Researcher: What surface of the target does this binder cover?

Modeller: It covers a patch of helices, loops and a little strand on an ArsR family transcriptional regulator from Nitrobacteraceae, where charged and hydrophobic side chains lie side by side. All structures and binding outcomes here are computed predictions of the interface, not measurements.

Researcher: The target sequence is: MFDADNQNSQLLLTNALQALANANTRKIVELLAEGPRSSHELVQVLDSSGEKIRAAMQILQTVGLVSEGKSREGTVYLFNPAGLNLARSWLDRVNFIVDGLGQ

The starting binder, an antibody Fv, is: VH: EVQLVQSGAEVKKPGASVKVSCKASGYTFTNHDIHWVRQAPGQGLEWIGGIVIVVDIPKYRQKFQGRVTMTADTSTSTVYMELSSLRSEDTAVYYCARPRWLVTLVDDPDNIEVWGQGTLVTVSS VL: DVQVTQSPSSLSASVGDRVTITCRSSQSLQYDDGVNHLSWYLHKPGKAPQLLIYEASNRASGVPDRFSGSGSGTDFTLTISSLQPEDFATYYCMQYYRYPFTFGQGTKVEIK

Structure prediction before any mutation:
Amino acid sequence: MFDADNQNSQLLLTNALQALANANTRKIVELLAEGPRSSHELVQVLDSSGEKIRAAMQILQTVGLVSEGKSREGTVYLFNPAGLNLARSWLDRVNFIVDGLGQ
Amino acid sequence: EVQLVQSGAEVKKPGASVKVSCKASGYTFTNHDIHWVRQAPGQGLEWIGGIVIVVDIPKYRQKFQGRVTMTADTSTSTVYMELSSLRSEDTAVYYCARPRWLVTLVDDPDNIEVWGQGTLVTVSS
Amino acid sequence: DVQVTQSPSSLSASVGDRVTITCRSSQSLQYDDGVNHLSWYLHKPGKAPQLLIYEASNRASGVPDRFSGSGSGTDFTLTISSLQPEDFATYYCMQYYRYPFTFGQGTKVEIK
Repeated sequence: MFDADNQNSQLLLTNALQALANANTRKIVELLAEGPRSSHELVQVLDSSGEKIRAAMQILQTVGLVSEGKSREGTVYLFNPAGLNLARSWLDRVNFIVDGLGQ
Repeated sequence: EVQLVQSGAEVKKPGASVKVSCKASGYTFTNHDIHWVRQAPGQGLEWIGGIVIVVDIPKYRQKFQGRVTMTADTSTSTVYMELSSLRSEDTAVYYCARPRWLVTLVDDPDNIEVWGQGTLVTVSS
Repeated sequence: DVQVTQSPSSLSASVGDRVTITCRSSQSLQYDDGVNHLSWYLHKPGKAPQLLIYEASNRASGVPDRFSGSGSGTDFTLTISSLQPEDFATYYCMQYYRYPFTFGQGTKVEIK
């Protein structure tokens, strides 16, 4: 069975999908997928505030999509691709069902 | 090698529009922003705007808001700047530029600022 | 918008002179991480601008050691320790702390 069918995996999947349901959160993930970003750059690009960015980062860290790192310039945020594993596996399962029906 | 190659010079009448292209090569197009800067004859440098390509967010200087549109075509690795309702004071050399990344975990010799060659736009009757 | 103002507007100097140009911002360009979002550019007629200094004090790749930047917050300085013939140009500071980004009015460095 997929890990997504386990009750704990379902909660983790739901939390990841809920975090990604926000357009600004998805833009943060897209920005971080290219490389590390400081909170200042995220504030600039998204026309947001330090408070809102910190809150979004807390959510993204909790679901395992983002981690903190250190650079010479201070604290930066990093994308964790592994945080997408449950969502990707679920999407792959749905696609596999659809592909089977189309044959 | 990172390059930005701009479209050729334009001569326009007042009230017309101009669309300048900036074709990027030598790097992953969505990884960097593109900014536009102009210099009118006898004037200093003026930042017009930029586009954060990966998230498709343009930023414009207020004086150009409503007259400028910046877009990116990821299929051709090309950014466009369109300026409408042209006036004689819009006569300038227009540059596109790729800024540095603000932070990096390791030094990257390719994290350099790169400029296009410039495009002269002349607005005259 | 954040404004930056340069001083002087122009200066005359000889090869070998120490040149100092200042840039003052209408608000602090320093973020919580201590990084100052100010750059310095060299511009010659008919050429694209050239980045000299980013983050107030870091030399861009290939920029000679005679160029240095200093300052923090609202007050910044570009220093050319020993002016060379190729350094006669117009110099600009630019803030990139907040959109829209803004250039100073420029400082023209002329040969005397």

Modeller: Numbering runs sequentially along each chain, not by an antibody scheme. Binder residues are marked heavy or light.

Researcher: Does binding rise after heavy p.Asn31Thr + p.Trp101Arg? Heavy Asn31 in CDR-H1 makes a backbone hydrogen bond to target Glu34, and heavy Trp101 in CDR-H3 rests against target Glu34 and Gly35.

Modeller: No, predicted binding falls, so the starting design remains the current lead. The variant has no reliable pose. Losing the aromatic ring may matter, but the two changes cannot be separated.

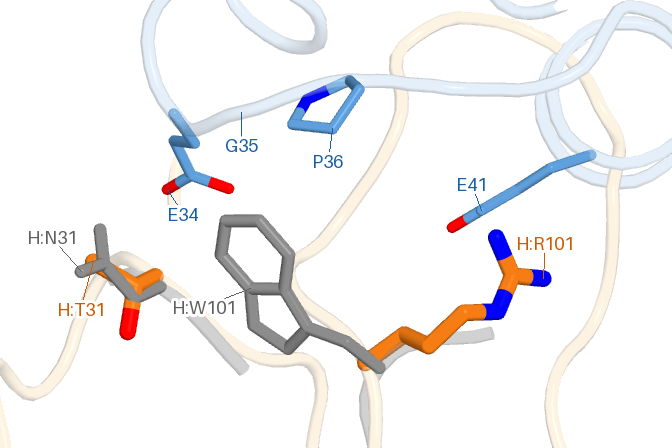
Heavy p.Asn31Thr + p.Trp101Arg overlaid on the earlier pose, with old side chains gray, new ones orange, and target Glu34, Gly35, Pro36 and Glu41 blue. Here and below, any dashes link polar atoms that lie close in one sampled model; some don't hold up in repeat predictions, and the text doesn't count them.

Researcher: How does heavy p.Leu105Ile + light p.Tyr96Arg compare with the current lead? Heavy Leu105 in CDR-H3 touches target Pro36 and Leu78, while light Tyr96 in CDR-L3 makes a backbone hydrogen bond to target Gln44.

Modeller: It probably underperforms, and its placement is uncertain. Altered branching at a hydrophobic contact or the replacement of a ring by a charge could be responsible.

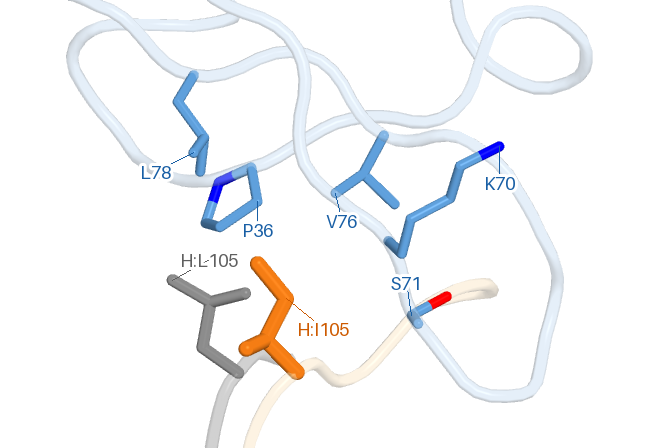
Heavy p.Leu105Ile near target Pro36, Val76 and Leu78.

Researcher: Is heavy p.Val55Gln favourable? This CDR-H2 valine sits against target Lys27 and Leu31.

Modeller: No, it is predicted to be unfavourable. No dependable pose emerges, but a polar amide plausibly suits the leucine and the lysine's hydrocarbon stem less well than valine does.

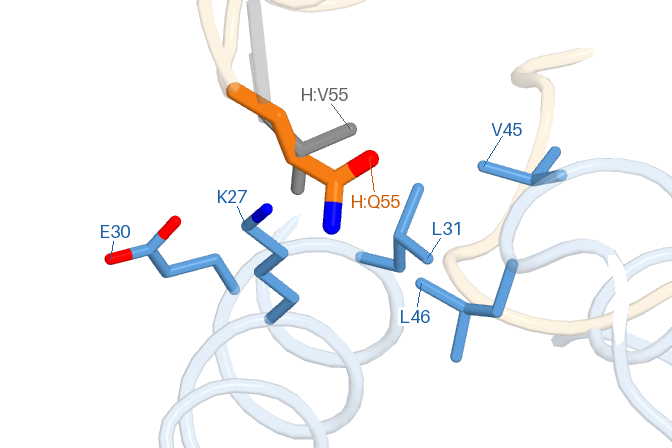
Heavy p.Val55Gln overlaid on the earlier pose, near target Lys27 and Leu31.

Researcher: Does binding rise with heavy p.Asn31Ser + light p.Asn58Thr? Heavy Asn31 has that backbone bond to target Glu34, and light Asn58 in CDR-L2 has no consistent target contact.

Modeller: Yes, predicted binding rises, and both changes enter the current lead. Heavy Ser31 only grazes target Glu34, but neighbouring heavy Thr30 gains a hydrogen bond to it. Light Thr58 still has no regular partner on the target. The smaller serine may let CDR-H1 settle differently, though neither change can take the credit alone.

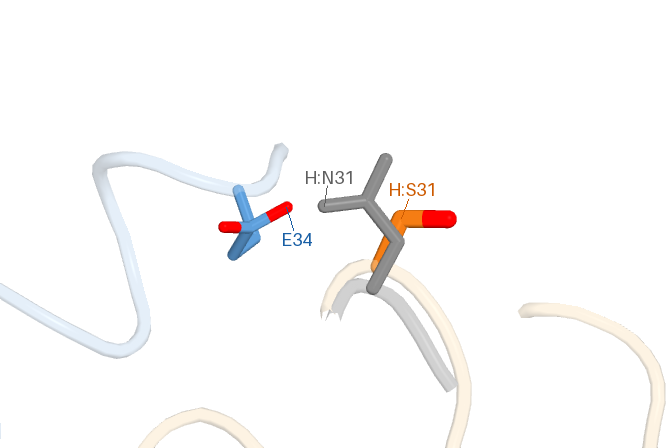
Heavy p.Asn31Ser beside target Glu34.

Researcher: How does heavy p.Ser31Phe fare, given that the serine only brushes target Glu34?

Modeller: It probably underperforms the current lead by a wide margin. With no trustworthy pose, I can only infer that a bulky ring crowds this part of the loop.

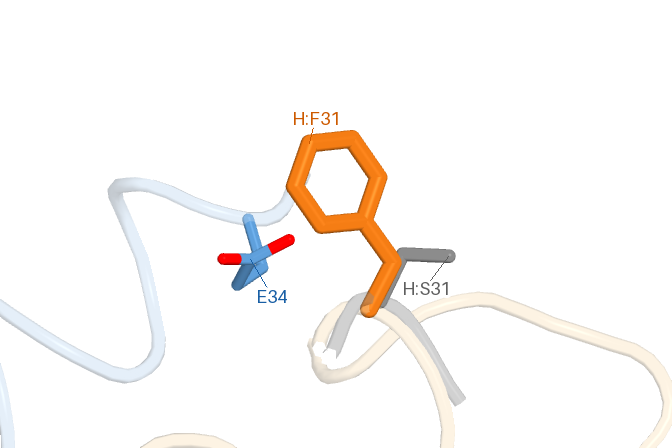
Heavy p.Ser31Phe overlaid on the earlier pose, beside target Glu34.

Researcher: Is heavy p.Thr28Lys a favourable change? This CDR-H1 threonine makes no lasting contact with the target.

Modeller: Yes, it is predicted to be favourable, and it joins the current lead. Heavy Lys28 forms a salt bridge with target Glu34. Heavy Trp101 also gains packing against target Glu34, Gly35 and Arg37 relative to the previous lead, while heavy Asp107 loses a salt bridge to target Arg72. The long, positive lysine likely helps by reaching a carboxylate that threonine cannot.

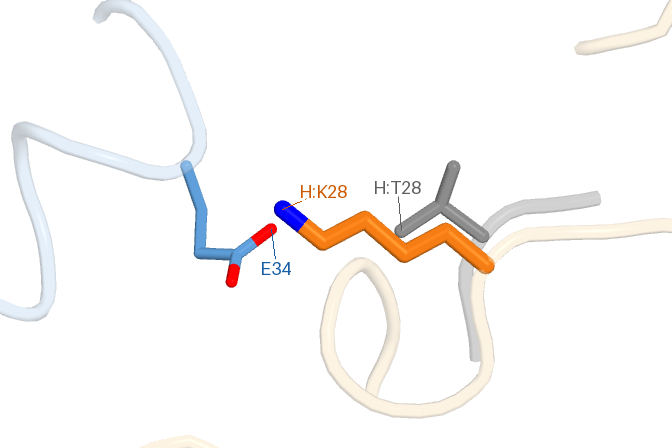
Heavy p.Thr28Lys with target Glu34.

Researcher: Does binding increase after light p.Tyr96Gly? The tyrosine's hydrogen bond to target Gln44 uses its backbone.

Modeller: No, predicted binding falls sharply, and the binder has no clear placement. Glycine retains the backbone groups, so that bond alone does not explain it. The ring may support the shape of CDR-L3, which glycine would loosen.

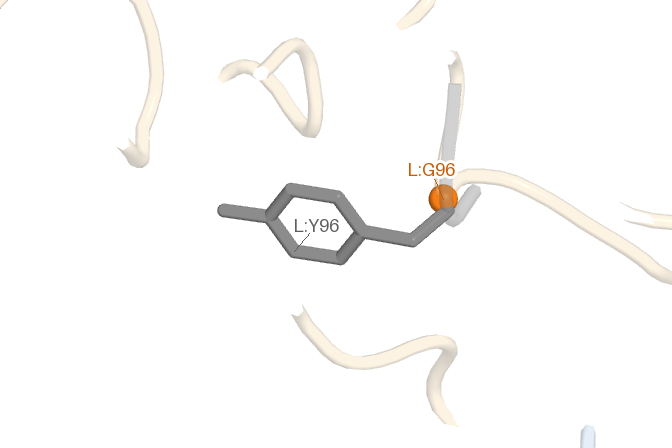
Light p.Tyr96Gly overlaid on the earlier pose, with no target residue close enough to draw.

Researcher: How does heavy p.Lys59Val compare? This CDR-H2 lysine hydrogen-bonds to the backbone of target Gln44 and Val45 and leans on that valine.

Modeller: It probably falls far short of the current lead, and its pose is unresolved. Valine is short and has no side-chain donor for backbone carbonyls, which likely accounts for the loss.

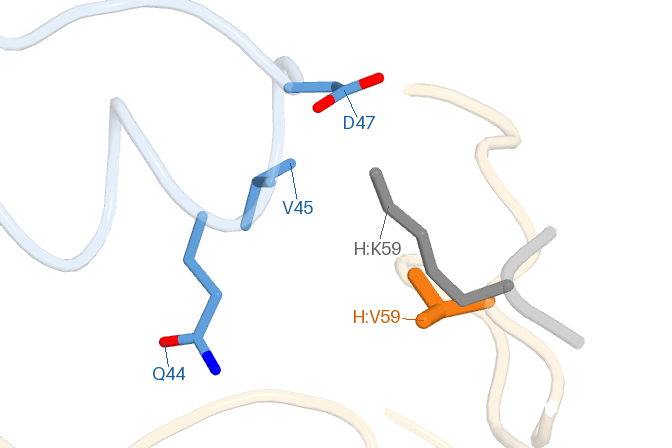
Heavy p.Lys59Val near target Gln44, Val45 and Asp47.

Researcher: Is heavy p.Val52Asn + light p.Tyr99Asn favourable? Heavy Val52 in CDR-H2 touches target Val45, and light Tyr99 in CDR-L3 lies against target Gln44.

Modeller: No, the prediction is strongly unfavourable, with no reliable pose. Both changes put small polar amides at packing positions along one target helix, and either or both could do the damage.

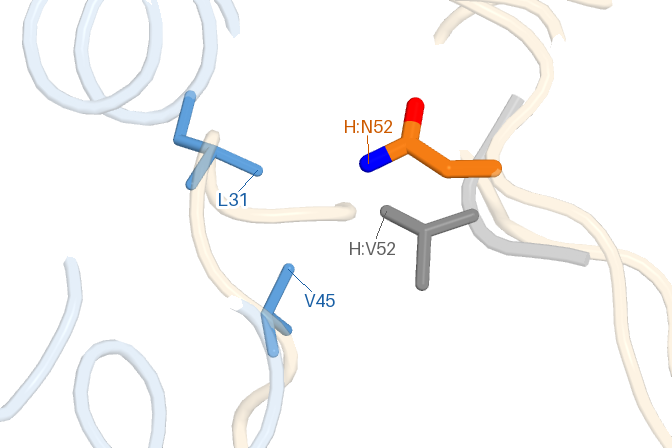
Heavy p.Val52Asn overlaid on the earlier pose, near target Leu31 and Val45.

Researcher: Does binding rise after heavy p.Trp101Lys? The tryptophan now covers target Glu34, Gly35 and Arg37 and hydrogen-bonds to the backbone of target Pro36.

Modeller: No, modelled binding drops steeply, leaving the contacts uncertain. A flexible positive chain probably cannot replace a broad ring on this target loop, even with a glutamate nearby. The earlier variant carrying arginine here fits that reading.

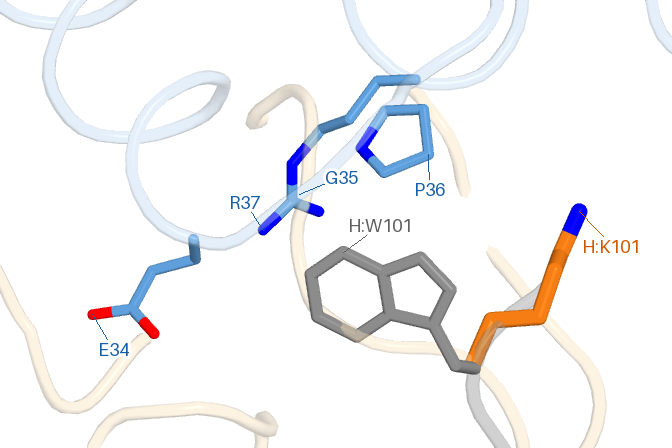
Heavy p.Trp101Lys overlaid on the earlier pose, near target Glu34, Gly35, Pro36 and Arg37.

Researcher: What is the effect of light p.Val35Asn? This CDR-L1 valine rests on target Glu73.

Modeller: It probably matches the current lead, which keeps valine. Asparagine touches the same glutamate, and light Tyr31 gains hydrogen bonds to target Ser39 and the backbone of target His40. The position seems to tolerate a small polar residue, and the added bonds bring no clear net benefit.

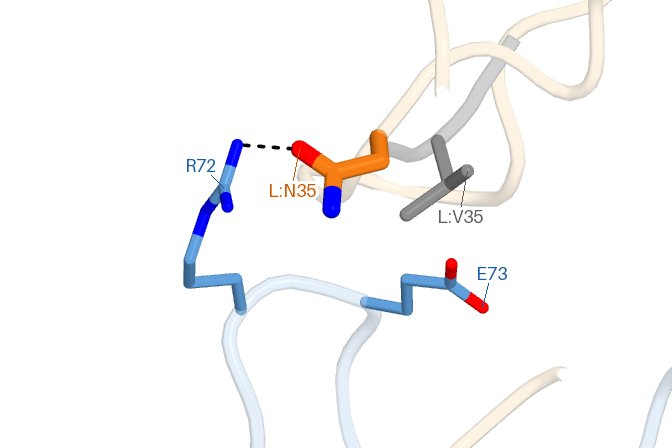
Light p.Val35Asn beside target Arg72 and Glu73.

Researcher: Is light p.Asp33Arg favourable? This CDR-L1 aspartate also lies against target Glu73.

Modeller: Yes, it is computed to be favourable and is carried forward. Light Arg33 itself has no persistent target contact. However, heavy Val103 gains packing on target Glu73, and light Val35 now touches target Arg72 and shares a backbone-to-backbone hydrogen bond with it. Removing repulsion between two acidic groups may let the loops fit together better.

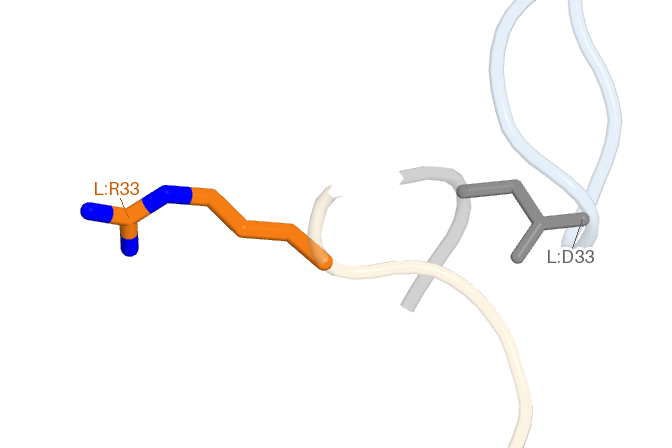
Light p.Asp33Arg with the old binder overlaid on the new pose and no target residue close enough to draw.

Researcher: Does binding go up with heavy p.Val52Met, where the valine meets target Val45?

Modeller: No, predicted binding goes down. Methionine meets the same residue, so the contacts alone do not explain the drop. Its longer chain may fit the space less well.

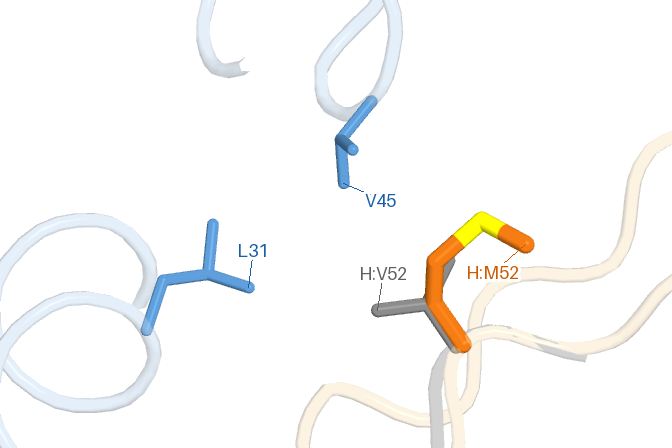
Heavy p.Val52Met near target Leu31 and Val45.

Researcher: How does heavy p.Val54Arg measure up? This CDR-H2 valine nestles against target Glu30, Leu31 and Glu34.

Modeller: It probably underperforms the current lead by a long way, although arginine keeps those partners and adds a salt bridge to target Glu34. The contacts give no obvious cause. Fitting a large charged group into a compact packing site may cost more than the bridge returns, especially as heavy Lys28 already pairs with that glutamate.

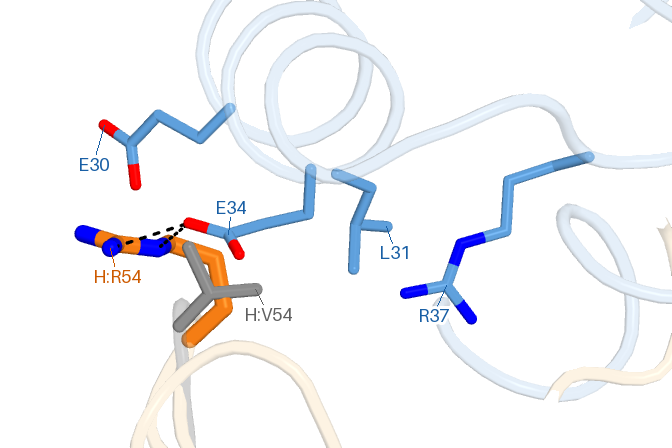
Heavy p.Val54Arg among target Glu30, Leu31, Glu34 and Arg37.

Researcher: Is heavy p.Val52Leu favourable at the valine's contact with target Val45?

Modeller: No, it is expected to be unfavourable, though leucine preserves the contact. Together with methionine and the paired asparagine change, this suggests that the site prefers valine's compact, beta-branched shape, and that hydrophobicity alone is not enough.

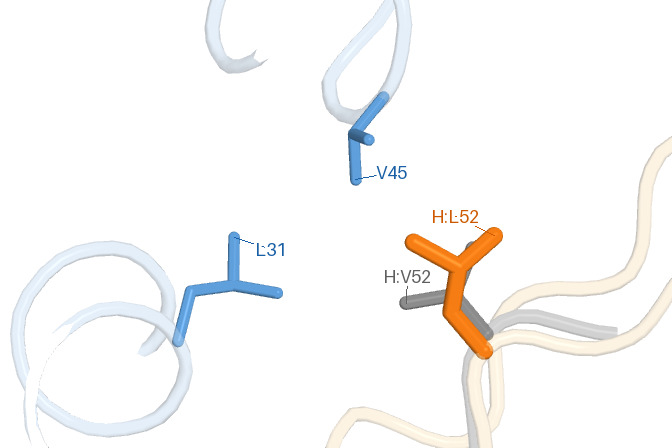
Heavy p.Val52Leu near target Leu31 and Val45.

Researcher: Does binding rise after heavy p.Thr30Arg? This CDR-H1 threonine hydrogen-bonds to target Glu34.

Modeller: No, predicted binding stays about flat, and threonine is retained. Arginine makes only glancing contact with that glutamate. General charge attraction may offset the lost hydrogen bond.

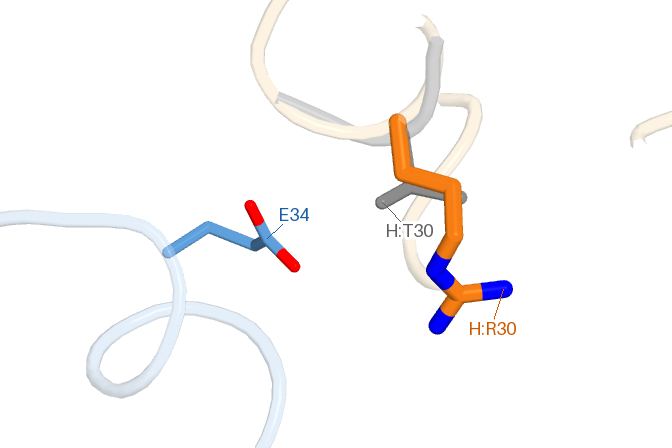
Heavy p.Thr30Arg beside target Glu34.

Researcher: How does light p.Tyr31Arg compare with the current lead? This CDR-L1 tyrosine lies against target His40.

Modeller: It probably performs far worse, and no convincing pose emerges. The tyrosine ring likely gives the histidine a flat partner that a flexible, charged arginine replaces poorly.

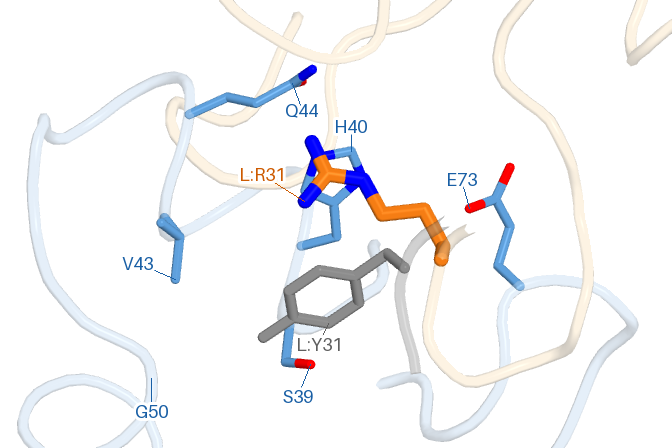
Light p.Tyr31Arg overlaid on the earlier pose, near target Ser39, His40 and Gln44.

Researcher: Which design ranks best overall?

Modeller: The one carrying heavy p.Thr28Lys + p.Asn31Ser and light p.Asp33Arg + p.Asn58Thr. Its predicted binding is far better than the starting design's, with moderate confidence in the modelled interface.

Its sequence is: VH: EVQLVQSGAEVKKPGASVKVSCKASGYKFTSHDIHWVRQAPGQGLEWIGGIVIVVDIPKYRQKFQGRVTMTADTSTSTVYMELSSLRSEDTAVYYCARPRWLVTLVDDPDNIEVWGQGTLVTVSS VL: DVQVTQSPSSLSASVGDRVTITCRSSQSLQYDRGVNHLSWYLHKPGKAPQLLIYEASTRASGVPDRFSGSGSGTDFTLTISSLQPEDFATYYCMQYYRYPFTFGQGTKVEIK

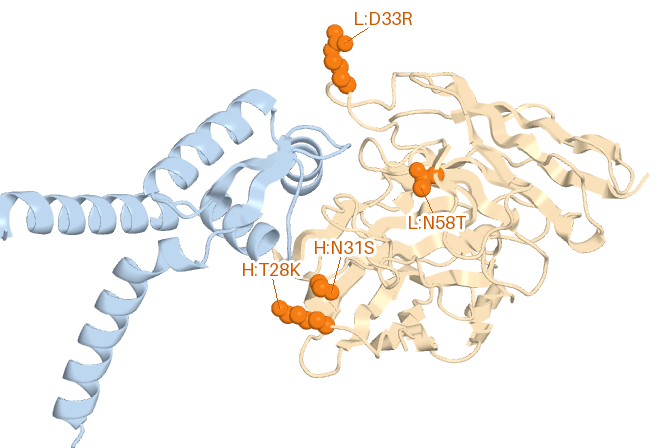
The whole final complex, with the target pale blue, the binder pale orange and side chains that differ from the start as orange spheres.

Researcher: What does this target want from a binder?

Modeller: The predictions favour compact hydrophobic residues against its helices: heavy Val52 on target Val45, and heavy Val54 and Val55 around target Leu31. Beside them, they favour a long hydrogen-bond donor, heavy Lys59, reaching the backbone of target Gln44 and Val45.

They also favour aromatic rings, with heavy Trp101 over target Glu34, Gly35 and Arg37, light Tyr31 against target His40, and light Tyr96 perhaps supporting its own loop. Heavy Leu102, Val103 and Leu105 and light Tyr97 and Tyr99 add further packing, though no variant isolates their contributions.

Charge appears to help according to where it sits. The predictions favour heavy Lys28 reaching target Glu34 from the rim, with a small residue nearby at heavy position 31, and arginine over aspartate at light position 33, where aspartate meets target Glu73. Heavy position 30 and light position 35 allow some latitude. The changes they disfavour are enlarging the CDR-H2 valines or making them polar, shortening heavy Lys59, and trading interface rings for positive charges, even when an acidic target residue lies close by.